# Side-chain changes in a nanobody designed against flavodoxin

The nanobody covered a patch of flavodoxin from Candidatus Egerieicola made up of the end of a helix, two loops and neighbouring strand residues. All structures and binding effects here were model predictions, so experiments might show otherwise.

Target sequence: MAKIKMTVLYKGKAGNASEMAEAIGRSQQAKIDQIPPAYNMENQKLVVICVEGGKKADSDVMKFISNLNPNRVKNMAIVCIGTEYGCVDEMKASAEKLGVVVGNVKQVEVKGGLFKKGKLEDAQKTECVDWTAKIVDSLVG

Starting binder sequence: QVQLVETGGGLVQPGGSLRLSCTASGFDSDDPFMTWYRQAPGKQRELVAVIDIEDGETNYTDSVRGRFTISRDNTKNMVYLQMNSLKPEDTAVYYCNVTGSKSWGQGTQVTVSS

Modelled complex:
Amino acid sequence: MAKIKMTVLYKGKAGNASEMAEAIGRSQQAKIDQIPPAYNMENQKLVVICVEGGKKADSDVMKFISNLNPNRVKNMAIVCIGTEYGCVDEMKASAEKLGVVVGNVKQVEVKGGLFKKGKLEDAQKTECVDWTAKIVDSLVG
Amino acid sequence: QVQLVETGGGLVQPGGSLRLSCTASGFDSDDPFMTWYRQAPGKQRELVAVIDIEDGETNYTDSVRGRFTISRDNTKNMVYLQMNSLKPEDTAVYYCNVTGSKSWGQGTQVTVSS
Repeated sequence: MAKIKMTVLYKGKAGNASEMAEAIGRSQQAKIDQIPPAYNMENQKLVVICVEGGKKADSDVMKFISNLNPNRVKNMAIVCIGTEYGCVDEMKASAEKLGVVVGNVKQVEVKGGLFKKGKLEDAQKTECVDWTAKIVDSLVG
Repeated sequence: QVQLVETGGGLVQPGGSLRLSCTASGFDSDDPFMTWYRQAPGKQRELVAVIDIEDGETNYTDSVRGRFTISRDNTKNMVYLQMNSLKPEDTAVYYCNVTGSKSWGQGTQVTVSS
């Protein structure tokens, strides 16, 4: 069981975002789910959202955020993976408009080539796992 | 229709205190959260503090935690923001709102300067 009530969510094809969510979720013994989640969330002290970056946020991610309130989720952390992070501003603004505190954002640089999609390194997963552990410790009480 | 009136802003020296007040009327009773936001020039409006007006539970953005206190007075239908240990970085127009509302009041200016 996690130290706090928390869920790790991801959006995207099986790949960088889902691998990051799995690393974080396993480390915290937290539930891992996709966006849209299979189960409704209530009373979450923290939700960690792992997304691939872009200039705009994914529409399913924005729809998920649009249904939040502080009873469902008190704090949000965002892990944004890639080379474009404009989507984070949109996500943060939307969550904060609904009273959810977005206290932590992590930008993880992953570059691809012309013919090769970039891939997370193990060190980057470890860094985000450690980063998440610090967030969790700050929320324990 | 939601009507929002913010008062209590002013000019104050660093380390000083101010108490902001908010009256809100016409909001949907299904939304029990009141929030203070602030917007500094050239910056995006950001969440400062939130209160559940039914049970009094609060949350804060990290930059104000320990210095600002959101509270309510149900008998007067008022929400407050007590701002202590003010810093120049707190300079902004402060707005209250029901979470999710698209209507805004005029806000109240807080200026922290020597």

Numbering is sequential along each chain and follows no antibody scheme.

In the starting binder, framework residues Tyr37 and Leu47 and CDR3 residues Thr99 and Gly100 met the target's helix end, Glu96 to Leu98. Binder Phe33 in CDR1 lay against the target loop from Asn69 to Asn71, while Glu57 and Asn59 in CDR2 reached the region around target Lys74.

## Phe33Arg + Glu57Tyr

When Phe33Arg + Glu57Tyr was applied, predicted binding weakened greatly relative to the start. Binder Phe33 had rested on target Asn69, Pro70 and Asn71, and binder Glu57 had formed a salt bridge with target Lys74. The variant could not be placed reliably. Losing the ring, the charge pair or both may have been responsible.

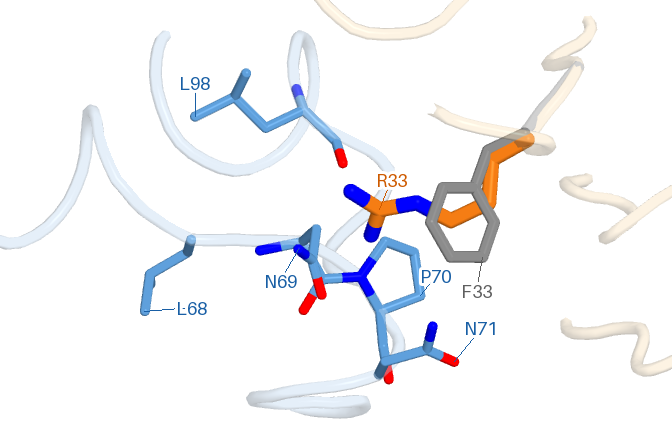
Phe33Arg laid onto the earlier pose, with the old side chain gray, the new one orange and target residues, including Asn69, Pro70 and Asn71, blue. Throughout, dashed lines are the polar contacts of just the one model drawn; some don't hold up in repeat predictions, and the text doesn't count them.

## Asp52Asn + Thr99Val

The modelled interaction between the target and the Asp52Asn + Thr99Val variant benefited. Binder residue 52 in CDR2 only grazed target Asn71 before and after, and Val99 kept threonine's contact with target Leu98. Replacing a hydroxyl with a methyl plausibly suited that leucine, although neither change was tested alone. This design became the running best.

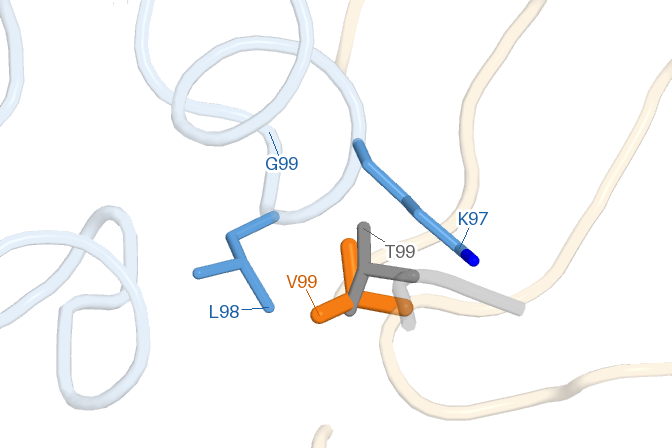
Thr99Val beside target Lys97, Leu98 and Gly99.

## Asn59Phe

Asn59Phe was modelled next and appeared to impair binding severely. Binder Asn59 had hydrogen-bonded to the target's Lys74 backbone and to Asn75 while touching Val101. A phenyl ring cannot supply those bonds, which may explain why no dependable pose emerged.

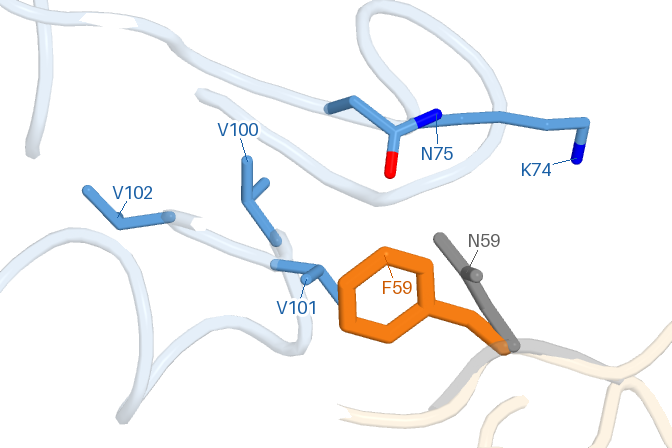
Asn59Phe laid onto the earlier pose, near target Lys74, Asn75 and Val101.

## Asp30Ser + Phe33Tyr

With Asp30Ser + Phe33Tyr applied, predicted binding persisted about unchanged. Binder residue 30 in CDR1 had no lasting target contact in either form. Tyr33 stayed against target Pro70 and Asn71, lost Asn69 and gained a hydrogen bond to the Asn71 backbone, possibly an even trade. Neither change was kept.

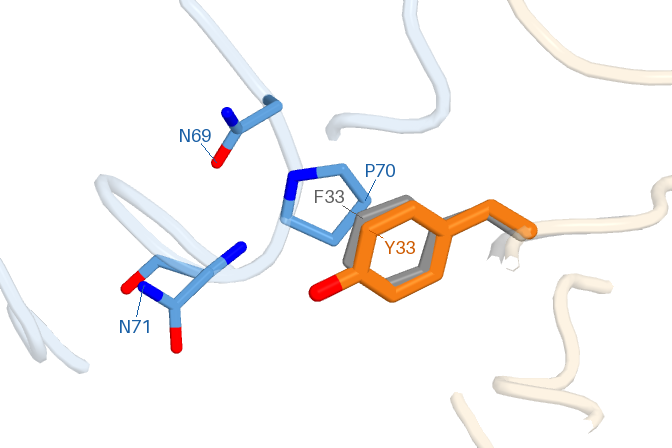
Phe33Tyr beside target Asn69, Pro70 and Asn71.

## Phe33Leu

The computed interaction of the Phe33Leu variant with the target suffered greatly. Where phenylalanine had covered target Asn69 to Asn71, leucine left the binder's placement uncertain. Hydrophobicity alone therefore seemed insufficient, and a broad, flat ring probably fitted better against the proline-containing loop.

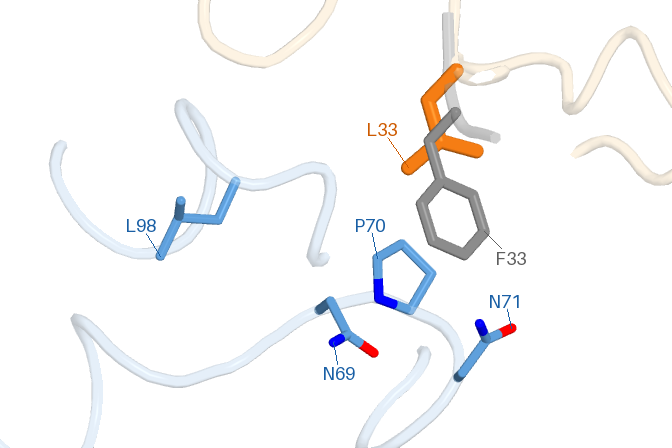
Phe33Leu with target Asn69, Pro70, Asn71 and Leu98.

## Val50Ala

Modelling Val50Ala indicated a large loss of binding. Binder Val50 in CDR2 had only brushed target Pro70 and Gly99, yet the alanine variant had no reliable pose. Such light contacts did not explain the loss, though valine may have filled space or supported neighbouring binder side chains.

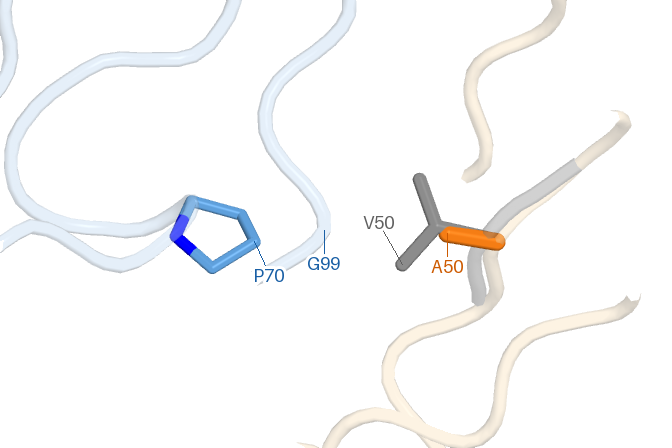
Val50Ala laid onto the earlier pose, near target Pro70 and Gly99.

## Asp31Arg

When Asp31Arg was introduced, predicted binding strengthened. Neither side chain at this CDR1 position touched the target consistently, so direct contacts offered no explanation. The charge reversal may have altered longer-range electrostatics or the loop's conformation. Arg31 joined Asn52 and Val99 in the running best.

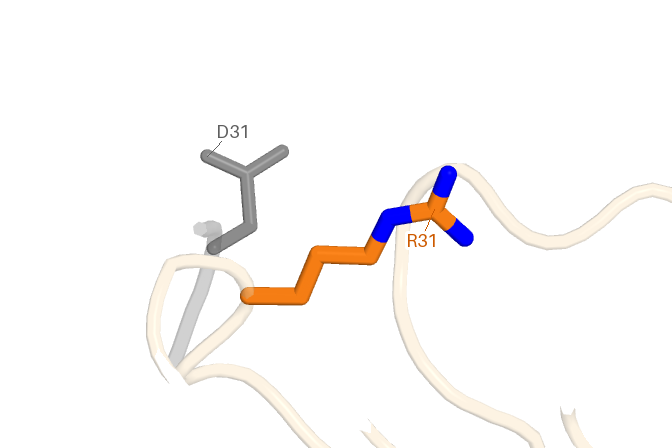
Asp31Arg, with no target residue close enough to be drawn.

## Thr35Ser + Val99Ile

The predicted interaction between the target and the Thr35Ser + Val99Ile variant suffered. Binder residue 35 in CDR1 lost its faint contact with target Gly99, while Ile99 lay against target Leu98 as valine had. Either the methyl removed at 35 or the bulk added at 99 could have disturbed the fit.

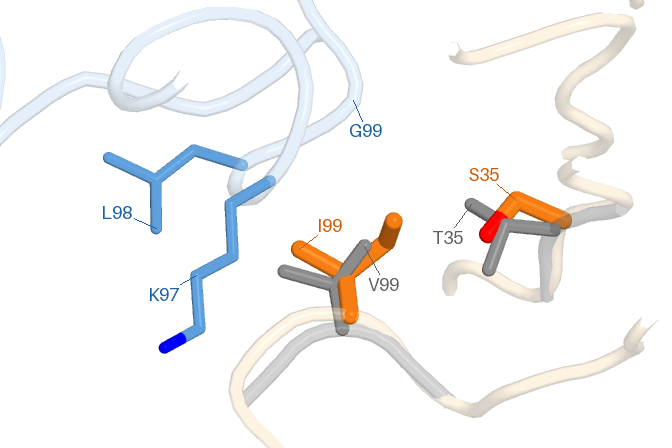
Thr35Ser + Val99Ile near target Lys97, Leu98 and Gly99.

## Phe33Ile + Val99Lys

Phe33Ile + Val99Lys, as modelled, appeared to impair binding severely. The original side chains had met the target's Pro70 loop and Leu98, respectively, but the variant's contacts could not be assigned. Removing the ring echoed Phe33Leu, although a charge beside target Leu98 may also have contributed.

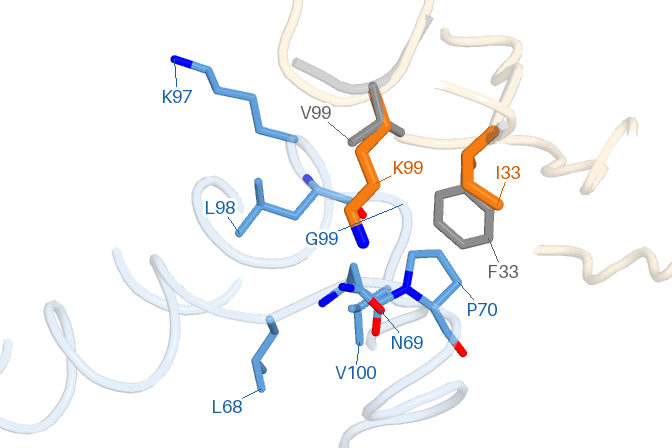
Phe33Ile + Val99Lys laid onto the earlier pose, with target residues including Asn69, Pro70 and Leu98.

## Gly100Lys

When Gly100Lys was applied, computed binding stayed about the same. Binder Gly100, initially hydrogen-bonded to the backbone of target Lys97, had no persistent contact in the running best. Lysine reached target Leu98, but binder Tyr37 stopped packing against target Lys97, perhaps cancelling the gain. The running best stood.

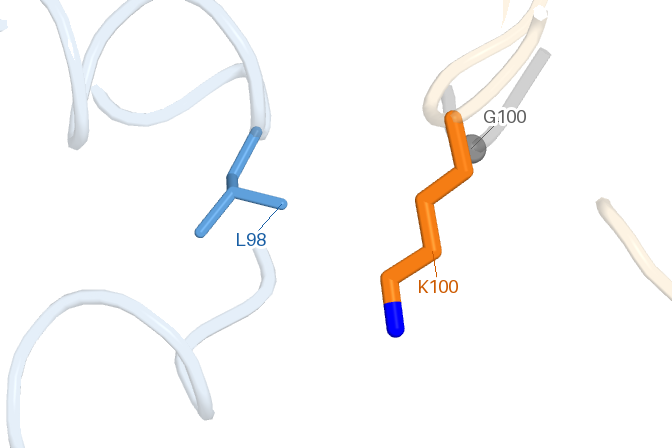
Gly100Lys beside target Leu98.

## Phe33Tyr + Ser101Asn

The modelled interaction of the Phe33Tyr + Ser101Asn variant suffered greatly. Binder Tyr33 again hydrogen-bonded to the target's Asn71 backbone, but of phenylalanine's packing partners it retained only Pro70. Binder residue 101 in CDR3 made no regular contact before or after. Since tyrosine had been tolerated alongside Asp30Ser, the loss might have reflected an indirect effect of Asn101 or a poorer tyrosine fit with Arg31 present.

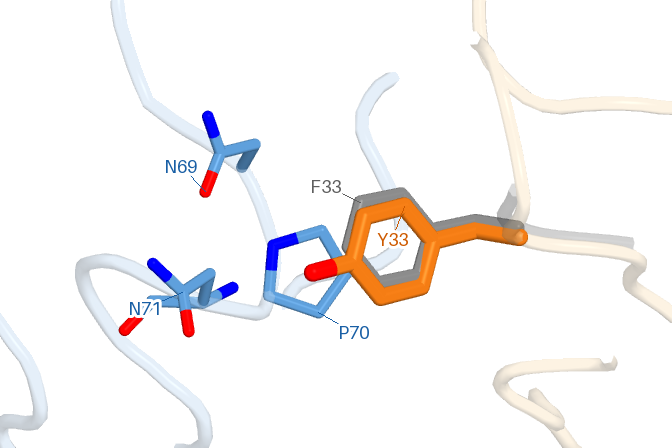
Phe33Tyr with target Asn69, Pro70 and Asn71.

## Val50Tyr + Asn59Met

The design modelled here carried Val50Tyr + Asn59Met and appeared to bind far more weakly. No trustworthy pose resulted. Tyrosine may have crowded target Pro70 and Gly99, which valine had just reached, and methionine lacked the amide that had bonded to target Lys74 and Asn75. The two effects could not be separated.

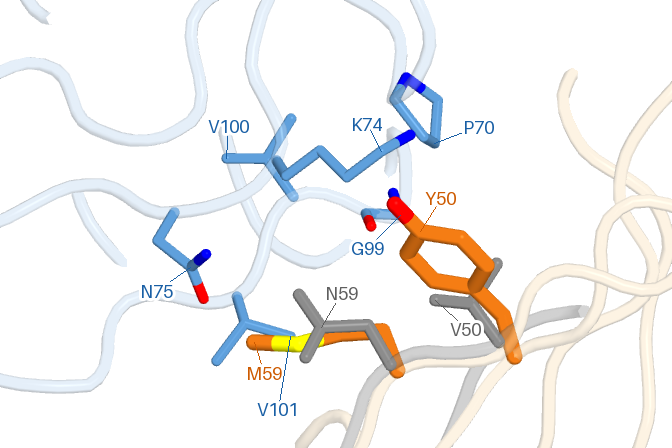
Val50Tyr + Asn59Met laid onto the earlier pose, with target residues including Pro70, Lys74, Asn75 and Gly99.

## Phe33Tyr + Val99Leu

With Phe33Tyr + Val99Leu applied, predicted binding weakened sharply. Defined contacts with the target's Pro70 loop and Leu98 gave way to an uncertain placement. Leucine may have been too large for binder position 99, consistent with the isoleucine and lysine designs, but tyrosine could have shared responsibility.

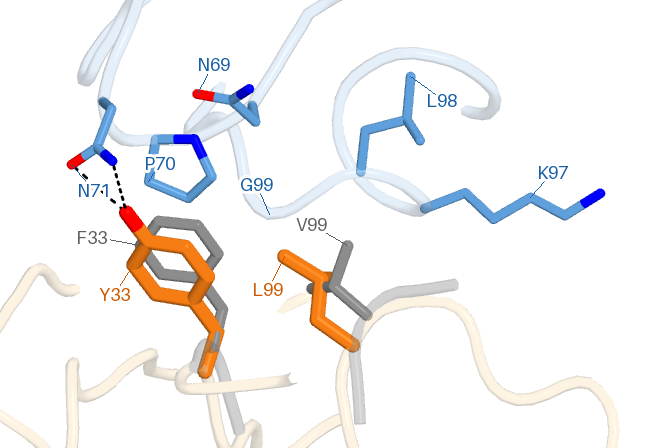
Phe33Tyr + Val99Leu with target Asn69 to Asn71 and Lys97 to Gly99.

## Ile53Thr + Gly100Lys

The computed interaction between the target and the Ile53Thr + Gly100Lys variant benefited. Binder Lys100 again added contact with target Leu98, presumably through its methylene groups, while residue 53 in CDR2 had no stable contact in either form. Because Gly100Lys alone had been neutral, Thr53 apparently helped, by itself or together with lysine, in a way the contacts did not reveal. Both changes entered the running best.

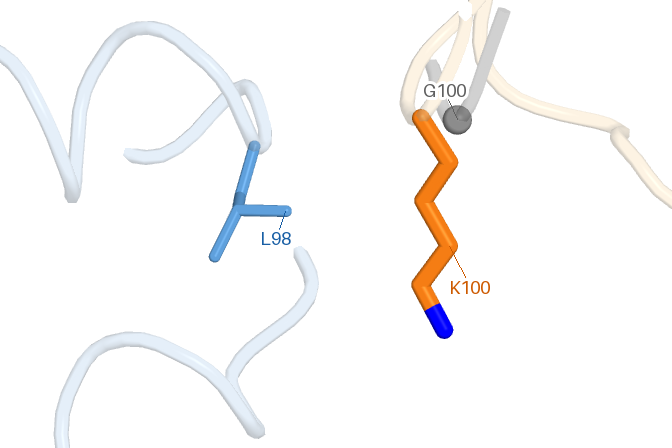
Gly100Lys next to target Leu98.

## Phe33Leu + Val50Ile

Phe33Leu + Val50Ile was modelled and appeared to impair binding greatly. Binder Phe33 had covered the target's Pro70 loop, and Val50 by then sat against target Gly99, whereas the variant could not be positioned with confidence. Phe33Leu had been similarly damaging alone, so the effect of Ile50 remained unknown.

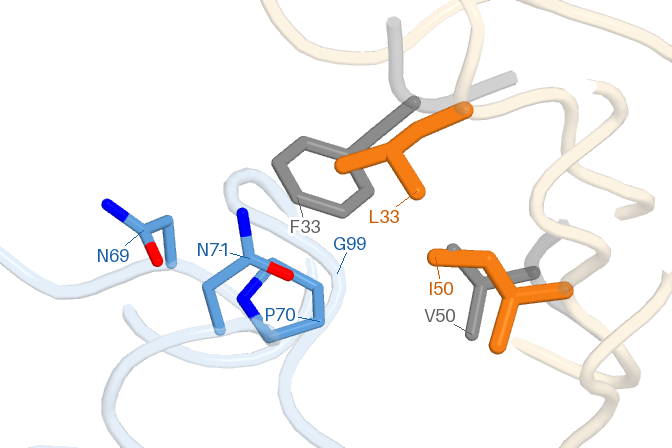
Phe33Leu + Val50Ile with target Asn69, Pro70, Asn71 and Gly99.

## Asp31Arg + Asp52Asn + Ile53Thr + Thr99Val + Gly100Lys

The best design overall combined these five changes. It was predicted to bind far better than the start, through a confidently modelled interface in which binder Asn52 hydrogen-bonded to target Asn71.

Final binder sequence: QVQLVETGGGLVQPGGSLRLSCTASGFDSDRPFMTWYRQAPGKQRELVAVINTEDGETNYTDSVRGRFTISRDNTKNMVYLQMNSLKPEDTAVYYCNVVKSKSWGQGTQVTVSS

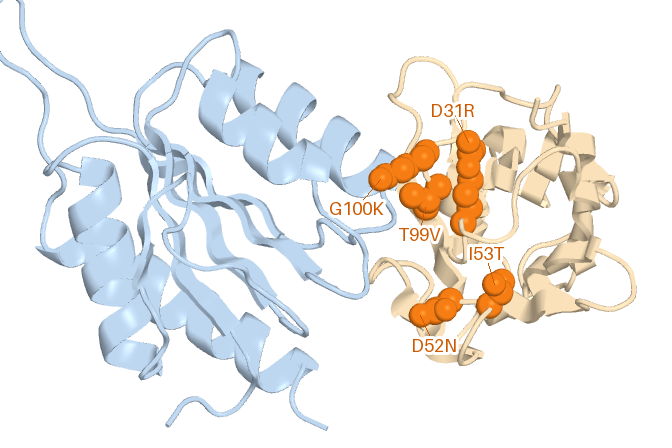
The final complex, with the target pale blue, the binder pale orange and side chains that differ from the start shown as orange spheres.

## What the predictions favored

The predictions favored an aromatic ring at binder position 33, most dependably phenylalanine, against the target's Pro70 loop, and the amide of binder Asn59 against target Lys74 and Asn75. Valine suited binder positions 50 and 99, beside target Gly99 and Leu98, respectively. The best design also retained binder Glu57's salt bridge to target Lys74, never tested in isolation, and the hydrogen bonds from binder Tyr37 and Leu47 to the helix end, neither residue having been varied.

Gains came with this core largely preserved: from the conservative pair Asn52 and Val99, from Arg31 away from direct contact, and from Thr53 with Lys100. The predictions argued against aliphatic or charged residues at binder position 33, nonpolar replacements at 59 and alanine at 50. Tyrosine at 50 and side chains larger than valine at 99 also looked unfavorable, though they were only tried alongside other changes.